# Antibody Fv variants against a Methanomicrobiales UspA domain protein

The target was a UspA domain protein from Methanomicrobiales.

Target sequence: MTLFKKILIATDGSENNQTAVETGIEIAQACGSNVYVVYVIDMRTFESLPADVGMRDTYLLLQNEANTVLDRVRKLGGDLALETKILEGRPATEIVEFAAENSIDLIVIGTQGKTGIKRLLLGSVAETVIRSATSKVLVVKNNPITET

Starting Fv (heavy chain H: and light chain L:, each numbered sequentially): VH: EVQLLESGGGLVQPGGSLRLSCAASGFTFSSYYMSWVRQAPGKGLEWVSSINDDGSRIYYADSVKGRFTISRDNSKNTLYLQMNSLRAEDTAVYYCARLKKPKHSLTYYMDVWGQGTTVTVSS VL: QAVLTQPASLSASPGASASLTCTLRSGINVEQYYIYWYQQKPGSPPQYLLRYKEDSDKQQGSGVPSRFSGSKDASANAGILLISGLQSEDEADYYCMIDLFLKMVFGGGTKLTVL

Backbone model:
Amino acid sequence: MTLFKKILIATDGSENNQTAVETGIEIAQACGSNVYVVYVIDMRTFESLPADVGMRDTYLLLQNEANTVLDRVRKLGGDLALETKILEGRPATEIVEFAAENSIDLIVIGTQGKTGIKRLLLGSVAETVIRSATSKVLVVKNNPITET
Amino acid sequence: EVQLLESGGGLVQPGGSLRLSCAASGFTFSSYYMSWVRQAPGKGLEWVSSINDDGSRIYYADSVKGRFTISRDNSKNTLYLQMNSLRAEDTAVYYCARLKKPKHSLTYYMDVWGQGTTVTVSS
Amino acid sequence: QAVLTQPASLSASPGASASLTCTLRSGINVEQYYIYWYQQKPGSPPQYLLRYKEDSDKQQGSGVPSRFSGSKDASANAGILLISGLQSEDEADYYCMIDLFLKMVFGGGTKLTVL
Repeated sequence: MTLFKKILIATDGSENNQTAVETGIEIAQACGSNVYVVYVIDMRTFESLPADVGMRDTYLLLQNEANTVLDRVRKLGGDLALETKILEGRPATEIVEFAAENSIDLIVIGTQGKTGIKRLLLGSVAETVIRSATSKVLVVKNNPITET
Repeated sequence: EVQLLESGGGLVQPGGSLRLSCAASGFTFSSYYMSWVRQAPGKGLEWVSSINDDGSRIYYADSVKGRFTISRDNSKNTLYLQMNSLRAEDTAVYYCARLKKPKHSLTYYMDVWGQGTTVTVSS
Repeated sequence: QAVLTQPASLSASPGASASLTCTLRSGINVEQYYIYWYQQKPGSPPQYLLRYKEDSDKQQGSGVPSRFSGSKDASANAGILLISGLQSEDEADYYCMIDLFLKMVFGGGTKLTVL
């Protein structure tokens, strides 16, 4: 019996998240799991833009960044049965809903994201996913040597 | 039955103003994002403006930015388009449209269209 | 420079198939977006037909016949509307649309004539 048949890895491409991505891939390789890798375009990014900044240009930029990040993760995955998805909305909500819809056995996330505050043990996205997900959640701390 | 009914079109001189209305029925108007789309005579569709459910987010095509104002009154189930400084190229049929989105997406599409109201800008 | 480009017209015979293309400009990757399709008959408002992002993520509009389908040609950076078994009532204008975060862009439209 496979311990984890379906693994969801949530990434925002940041250094804070890289150890979580690598760990999720290693677990999937060890278990022979099917993997979903999701990048969530956070709608709050648009809420913080100045009124004179083009929303279309920002959206196009974020789509291209998401595709670049997911392409890197796809290469890291090698021969894994791995699918990438770009989701759009509130990150925690999108992660939890996607996991339920696809019968995910394990969600792998980092403790912090792009805007993580180092004094906090757990970012708001990770905290909400832990509280709301019906699947198992693995929260991965960053490698202390790679941070200063 | 979901219905959208535009009104307020007419003939107006260049530089003039006009206010379009779209009366919605058959659905919970306050839960839906809305758009205006126009079509000049013999031409294709052109998106004009979109507004989210509570009016906190509003977007305009570059061709109308600064001249047109979209708004909504959720207590009256009505969408509005205030058009100022009208130009000949604003001559079109104006459609009101209800927006929906796929799950996990910030992208929207028009699932229901009104019949349109005609705006003619000429001297 | 247009975000979406469609051929202005296309003709096909009854019973044949028509393949309507919607090409995205450089810098917008067709693989990442839903391509939405609308039909407009003379004197009527447009009607939603379908959307296509990938085979696992597509949707047929309510009441739209299964002979209408969407796909993509990634090498041409294009969305495709396929209409098989053409009928005379399929004669209409067809628009593709993409939404870039509540800023929507239509193609110029293709007039389909069924001879």

All structures and outcomes here were predicted by computation, and none was tested at the bench.

## 1. L:F101L

In the starting Fv, L:Phe101 of CDR-L3 rested against target Phe46, Met55 and Tyr59. The L:F101L variant was predicted to bind the target more tightly, and it became the parent sequence.

Leucine kept all three contacts, and L:Ser56 gained a hydrogen bond to target Lys85. This hydrophobic patch may have accommodated a smaller aliphatic side chain more easily than a rigid ring.

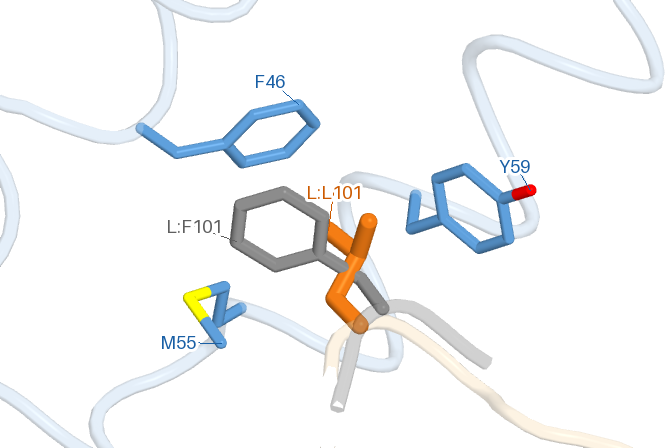
L:F101L beside target Phe46, Met55 and Tyr59, with the old side chain in gray, the new one in orange and target residues in blue. These views use one predicted model apiece and draw its polar contacts as dashes; a bond that most other predictions lack is treated as absent in the text.

## 2. L:Q32N

L:Gln32 of CDR-L1 hydrogen-bonded to the backbone of target Gln63 and touched Asn67 on the same helix. In silico, L:Q32N raised affinity over the parent sequence, and the mutation was carried forward.

Asparagine lay against target Gln63 and hydrogen-bonded to Asn67. Being one methylene shorter, it probably fitted more closely against the helix.

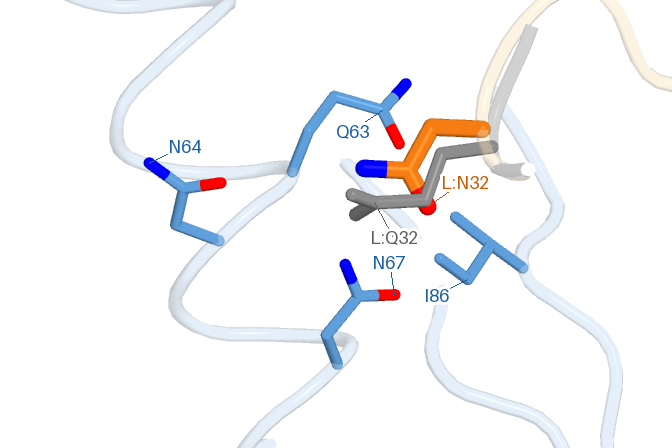
L:Q32N with target Gln63, Asn64, Asn67 and Ile86.

## 3. H:S105V

H:Ser105 of CDR-H3 only grazed target Glu88. For mutant H:S105V, predicted binding was greatly diminished, and the parent sequence was retained.

Valine made equally little contact, and the Fv shifted on the target. H:Lys101 gained bonds to target Glu88 and Glu94, but H:Lys65 lost its salt bridge to target Asp52 and L:Ile28 left target Leu60. A β-branched residue may have distorted the loop where its neighbours, H:His104 and H:Leu106, bonded to the target strand.

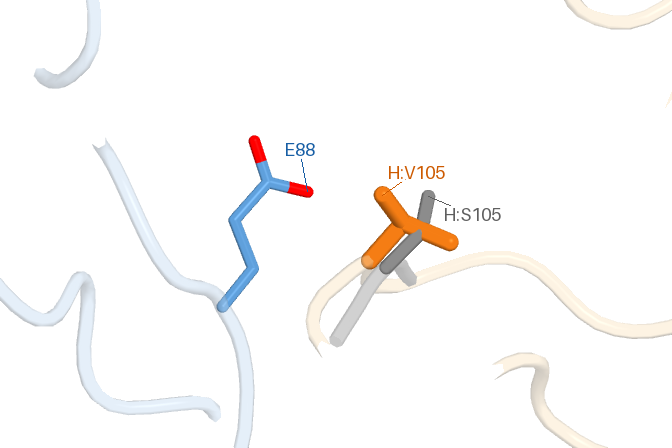
H:S105V next to target Glu88.

## 4. L:Y33Q

The ring of L:Tyr33 in CDR-L1 lay across target Tyr59, Leu60 and Gln63. The modelled complex with the L:Y33Q variant was tighter than with the parent sequence, so this mutation joined the previous two.

Glutamine traded that packing for a hydrogen bond to target Gln63. L:Asn32 also gained a backbone hydrogen bond to that residue, and L:Lys103 settled against target Arg56. A slimmer polar side chain perhaps let the light chain seat better along the helix.

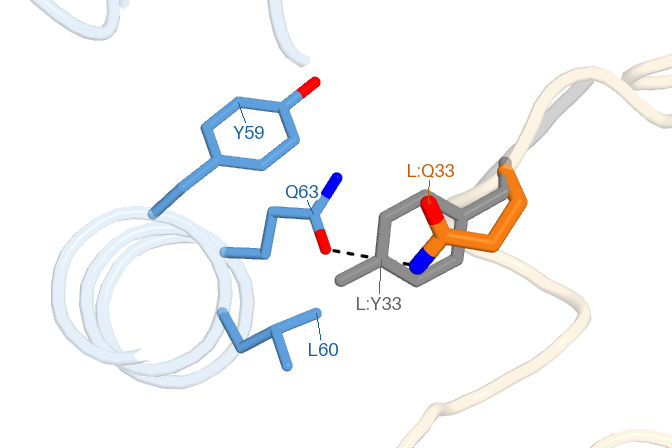
L:Y33Q with target Tyr59, Leu60 and Gln63.

## 5. H:L106R

H:Leu106 of CDR-H3 contacted target Met43, Phe46 and Glu88, with a backbone hydrogen bond to the last. In silico, H:L106R lowered affinity relative to the parent sequence, and it was dropped.

Arginine kept the backbone bond and the contacts with target Met43 and Glu88, but lost Phe46. Its charged group probably suited this hydrophobic spot poorly, and new hydrogen bonds elsewhere, including one from H:Ser105 to target Glu88, apparently did not compensate.

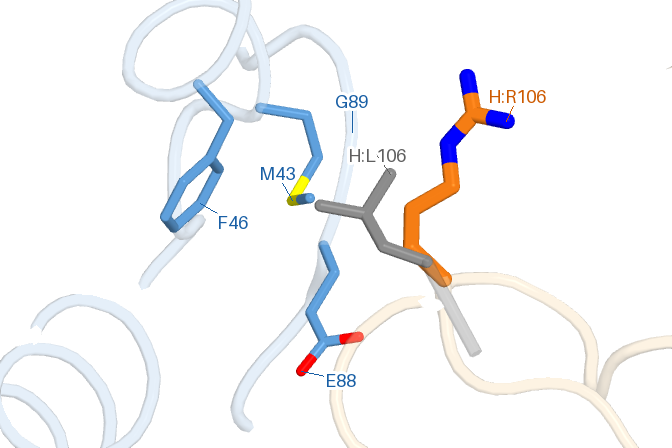
H:L106R among target Met43, Phe46, Glu88 and Gly89.

## 6. L:D99F

L:Asp99 of CDR-L3 had only marginal contact with target Tyr59. Mutant L:D99F showed sharply diminished binding in the prediction, leaving the parent sequence unchanged.

Phenylalanine found no stable partner on the target. L:Leu102 picked up target Met55, but H:Thr107 and L:Leu100 both lost their packing against target Tyr59. The aspartate may therefore have supported the loop shape that positioned other side chains.

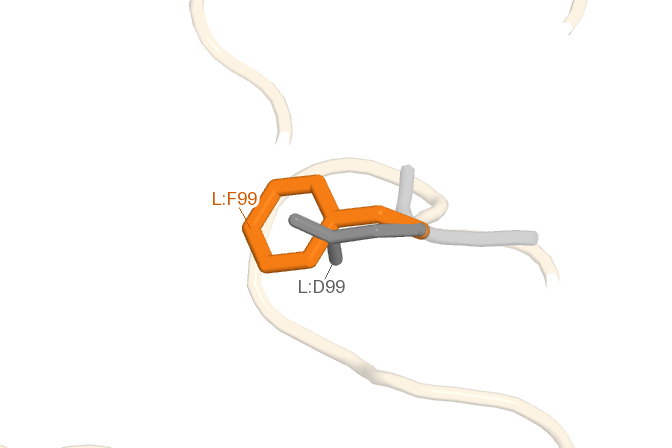
L:D99F, with no target residue near enough to be drawn.

## 7. L:N32H

L:Asn32 lay against target Gln63, made a backbone hydrogen bond to it and also bonded to target Asn67. The L:N32H variant was predicted to bind about as tightly as the parent sequence and was not adopted.

Histidine preserved both interactions with target Gln63 and touched Asn67 without a hydrogen bond. This suggested that the bond was replaceable, and that the fit against Gln63 might matter more.

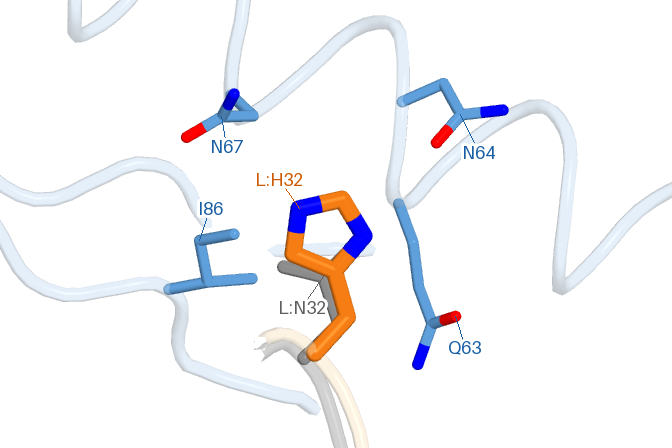
L:N32H with target Gln63, Asn64, Asn67 and Ile86.

## 8. L:L101S

L:Leu101 covered the patch formed by target Phe46, Met55 and Tyr59. The L:L101S mutation lowered computed affinity, so the parent sequence kept leucine.

Serine reached only target Tyr59, and L:Lys103 no longer rested against target Arg56. The small polar side chain probably gave up useful hydrophobic burial at Phe46 and Met55.

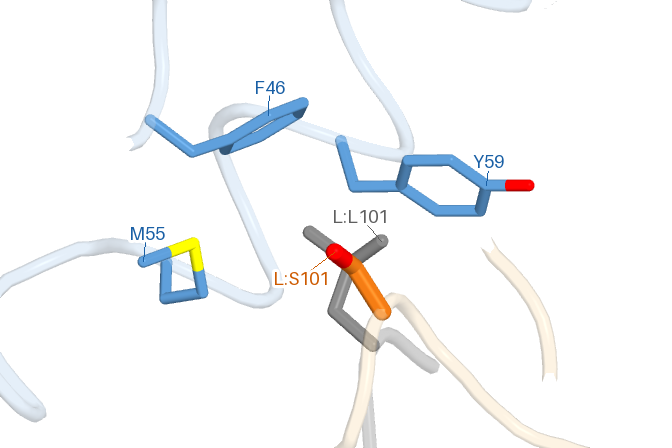
L:L101S facing target Phe46, Met55 and Tyr59.

## 9. L:L101V

The same leucine, in contact with target Phe46, Met55 and Tyr59, was next changed to valine. For mutant L:L101V, predicted binding was essentially preserved, and the parent sequence stayed in place.

Valine still reached all three residues. The patch seemed to tolerate a shorter side chain as long as it remained hydrophobic.

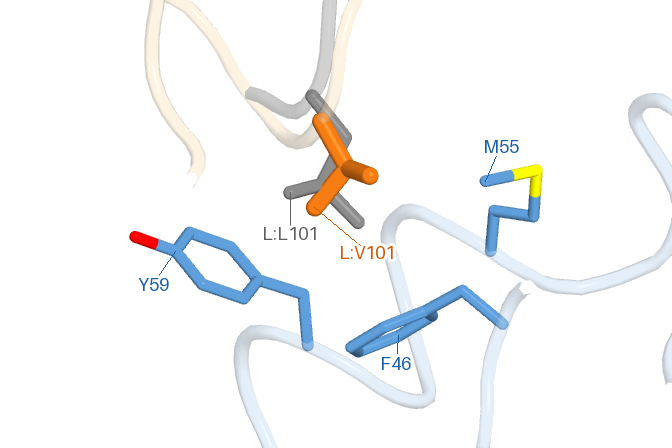
L:L101V facing target Phe46, Met55 and Tyr59.

## 10. H:S105R

Arginine replaced H:Ser105, the CDR-H3 residue that brushed target Glu88. The modelled complex with the H:S105R variant was less tight than with the parent sequence, and serine was kept.

Arginine leaned on target Glu88 and hydrogen-bonded to the backbone of Ile86. However, H:Leu106 lost target Phe46, H:Thr107 lost target Tyr59, and the salt bridge from L:Glu54 to target Lys85 broke. As with valine here, a larger residue appeared to unsettle contacts elsewhere.

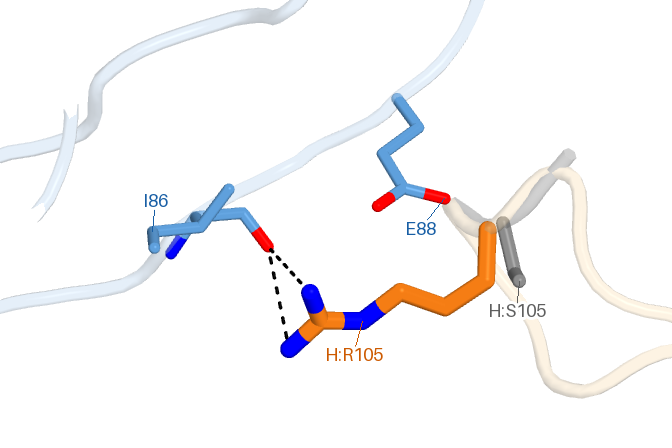
H:S105R next to target Ile86 and Glu88.

## 11. L:K103R

L:Lys103 of CDR-L3 formed a salt bridge with target Asp52. It also touched target Arg56, despite their like charges, and made a backbone hydrogen bond to it. In silico, L:K103R left affinity about level with the parent sequence, which was retained.

Arginine kept only the salt bridge. The lost interactions with target Arg56 had mixed attraction with repulsion, so their net value may have been small.

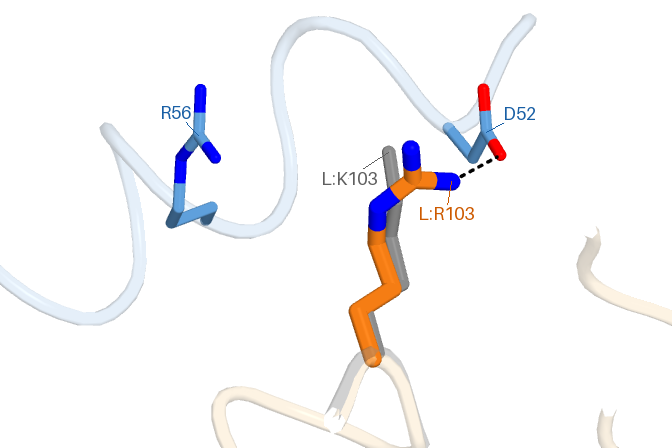
L:K103R with target Asp52 and Arg56.

## 12. L:L101D

Aspartate took the place of L:Leu101, which sat against target Phe46, Met55 and Tyr59. For mutant L:L101D, predicted binding fell far below that of the parent sequence, and the mutation was discarded.

The Fv could not be placed reliably on the target, so no new contacts could be assigned. A likely cause was the cost of burying a carboxylate in a hydrophobic patch, consistent with the milder loss for uncharged serine.

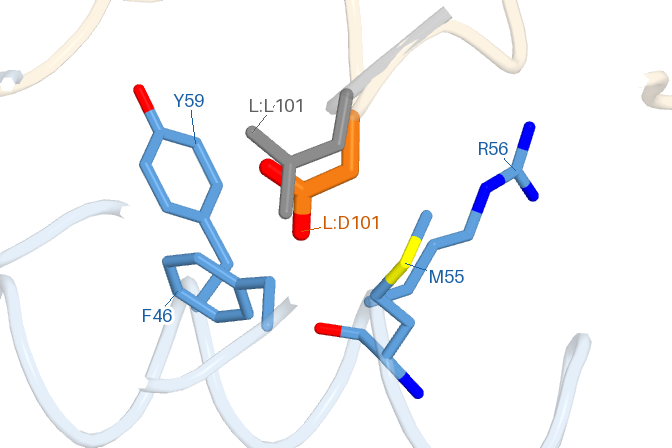
L:L101D overlaid on the pose of the parent sequence, with target Phe46, Met55, Arg56 and Tyr59.

## 13. L:N32S

Serine replaced L:Asn32, the CDR-L1 partner of target Gln63 and Asn67. The L:N32S variant was expected to bind about as tightly as the parent sequence, and asparagine stayed.

Serine reproduced the packing and both hydrogen bonds. Its hydroxyl apparently stood in for the amide.

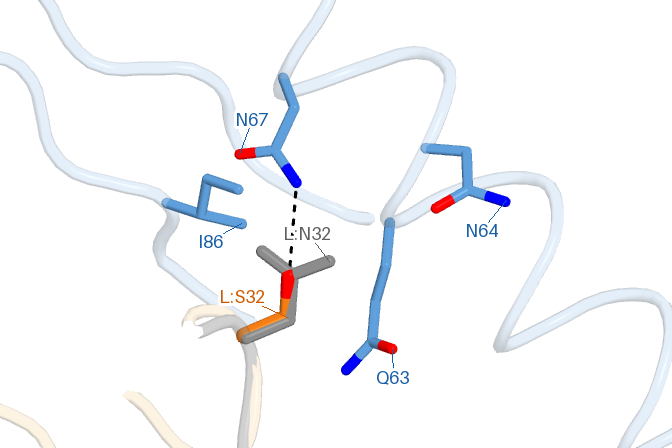
L:N32S with target Gln63, Asn64, Asn67 and Ile86.

## 14. L:K103H

L:Lys103, which spanned target Asp52 and Arg56, was changed to histidine. In silico, L:K103H did not appreciably alter affinity, and the parent sequence was kept.

Histidine lost the salt bridge to target Asp52 but touched and hydrogen-bonded to Arg56. Together with the arginine variant, this suggested that either partner could suffice.

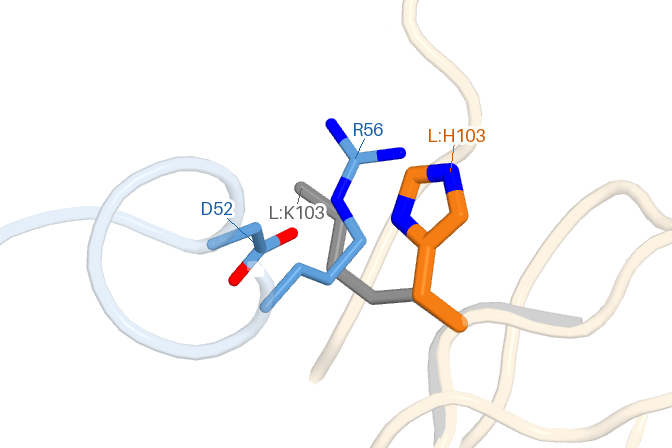
L:K103H with target Asp52 and Arg56.

## Final design and target preferences

The best design was variant 4, carrying L:F101L + L:Q32N + L:Y33Q. It was predicted to bind far better than the starting Fv, with a confidently modelled interface.

Final sequence: VH: EVQLLESGGGLVQPGGSLRLSCAASGFTFSSYYMSWVRQAPGKGLEWVSSINDDGSRIYYADSVKGRFTISRDNSKNTLYLQMNSLRAEDTAVYYCARLKKPKHSLTYYMDVWGQGTTVTVSS VL: QAVLTQPASLSASPGASASLTCTLRSGINVENQYIYWYQQKPGSPPQYLLRYKEDSDKQQGSGVPSRFSGSKDASANAGILLISGLQSEDEADYYCMIDLLLKMVFGGGTKLTVL

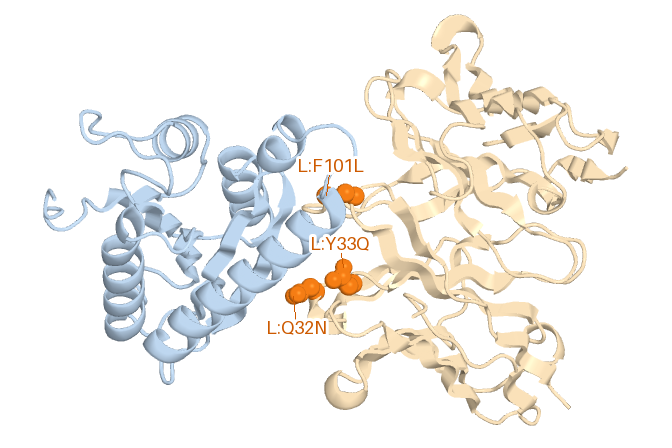
The whole final complex, with the target in pale blue, the Fv in pale orange and side chains that differ from the start as orange spheres.

The predictions favored hydrophobic cover for target Met43, Phe46, Met55 and Tyr59, with leucine or valine at L:101 and leucine at H:106. Along the helix bearing target Gln63 and Asn67, they favored polar residues: glutamine at L:33 and asparagine, serine or histidine at L:32. Lysine, arginine and histidine served about equally at L:103. H:His104, which hydrogen-bonded to target Glu88, Glu94 and Glu101, looked central but was never varied, nor were the salt bridges from H:Lys103 to target Glu101 and from L:Glu54 to target Lys85.

The predictions disfavored polar or charged side chains on the hydrophobic patch, and ranked the original aromatic rings at L:33 and L:101 below the smaller residues of the final design. They also favored keeping H:Ser105 and L:Asp99, which scarcely met the target themselves but whose bulkier replacements cost contacts elsewhere in the interface.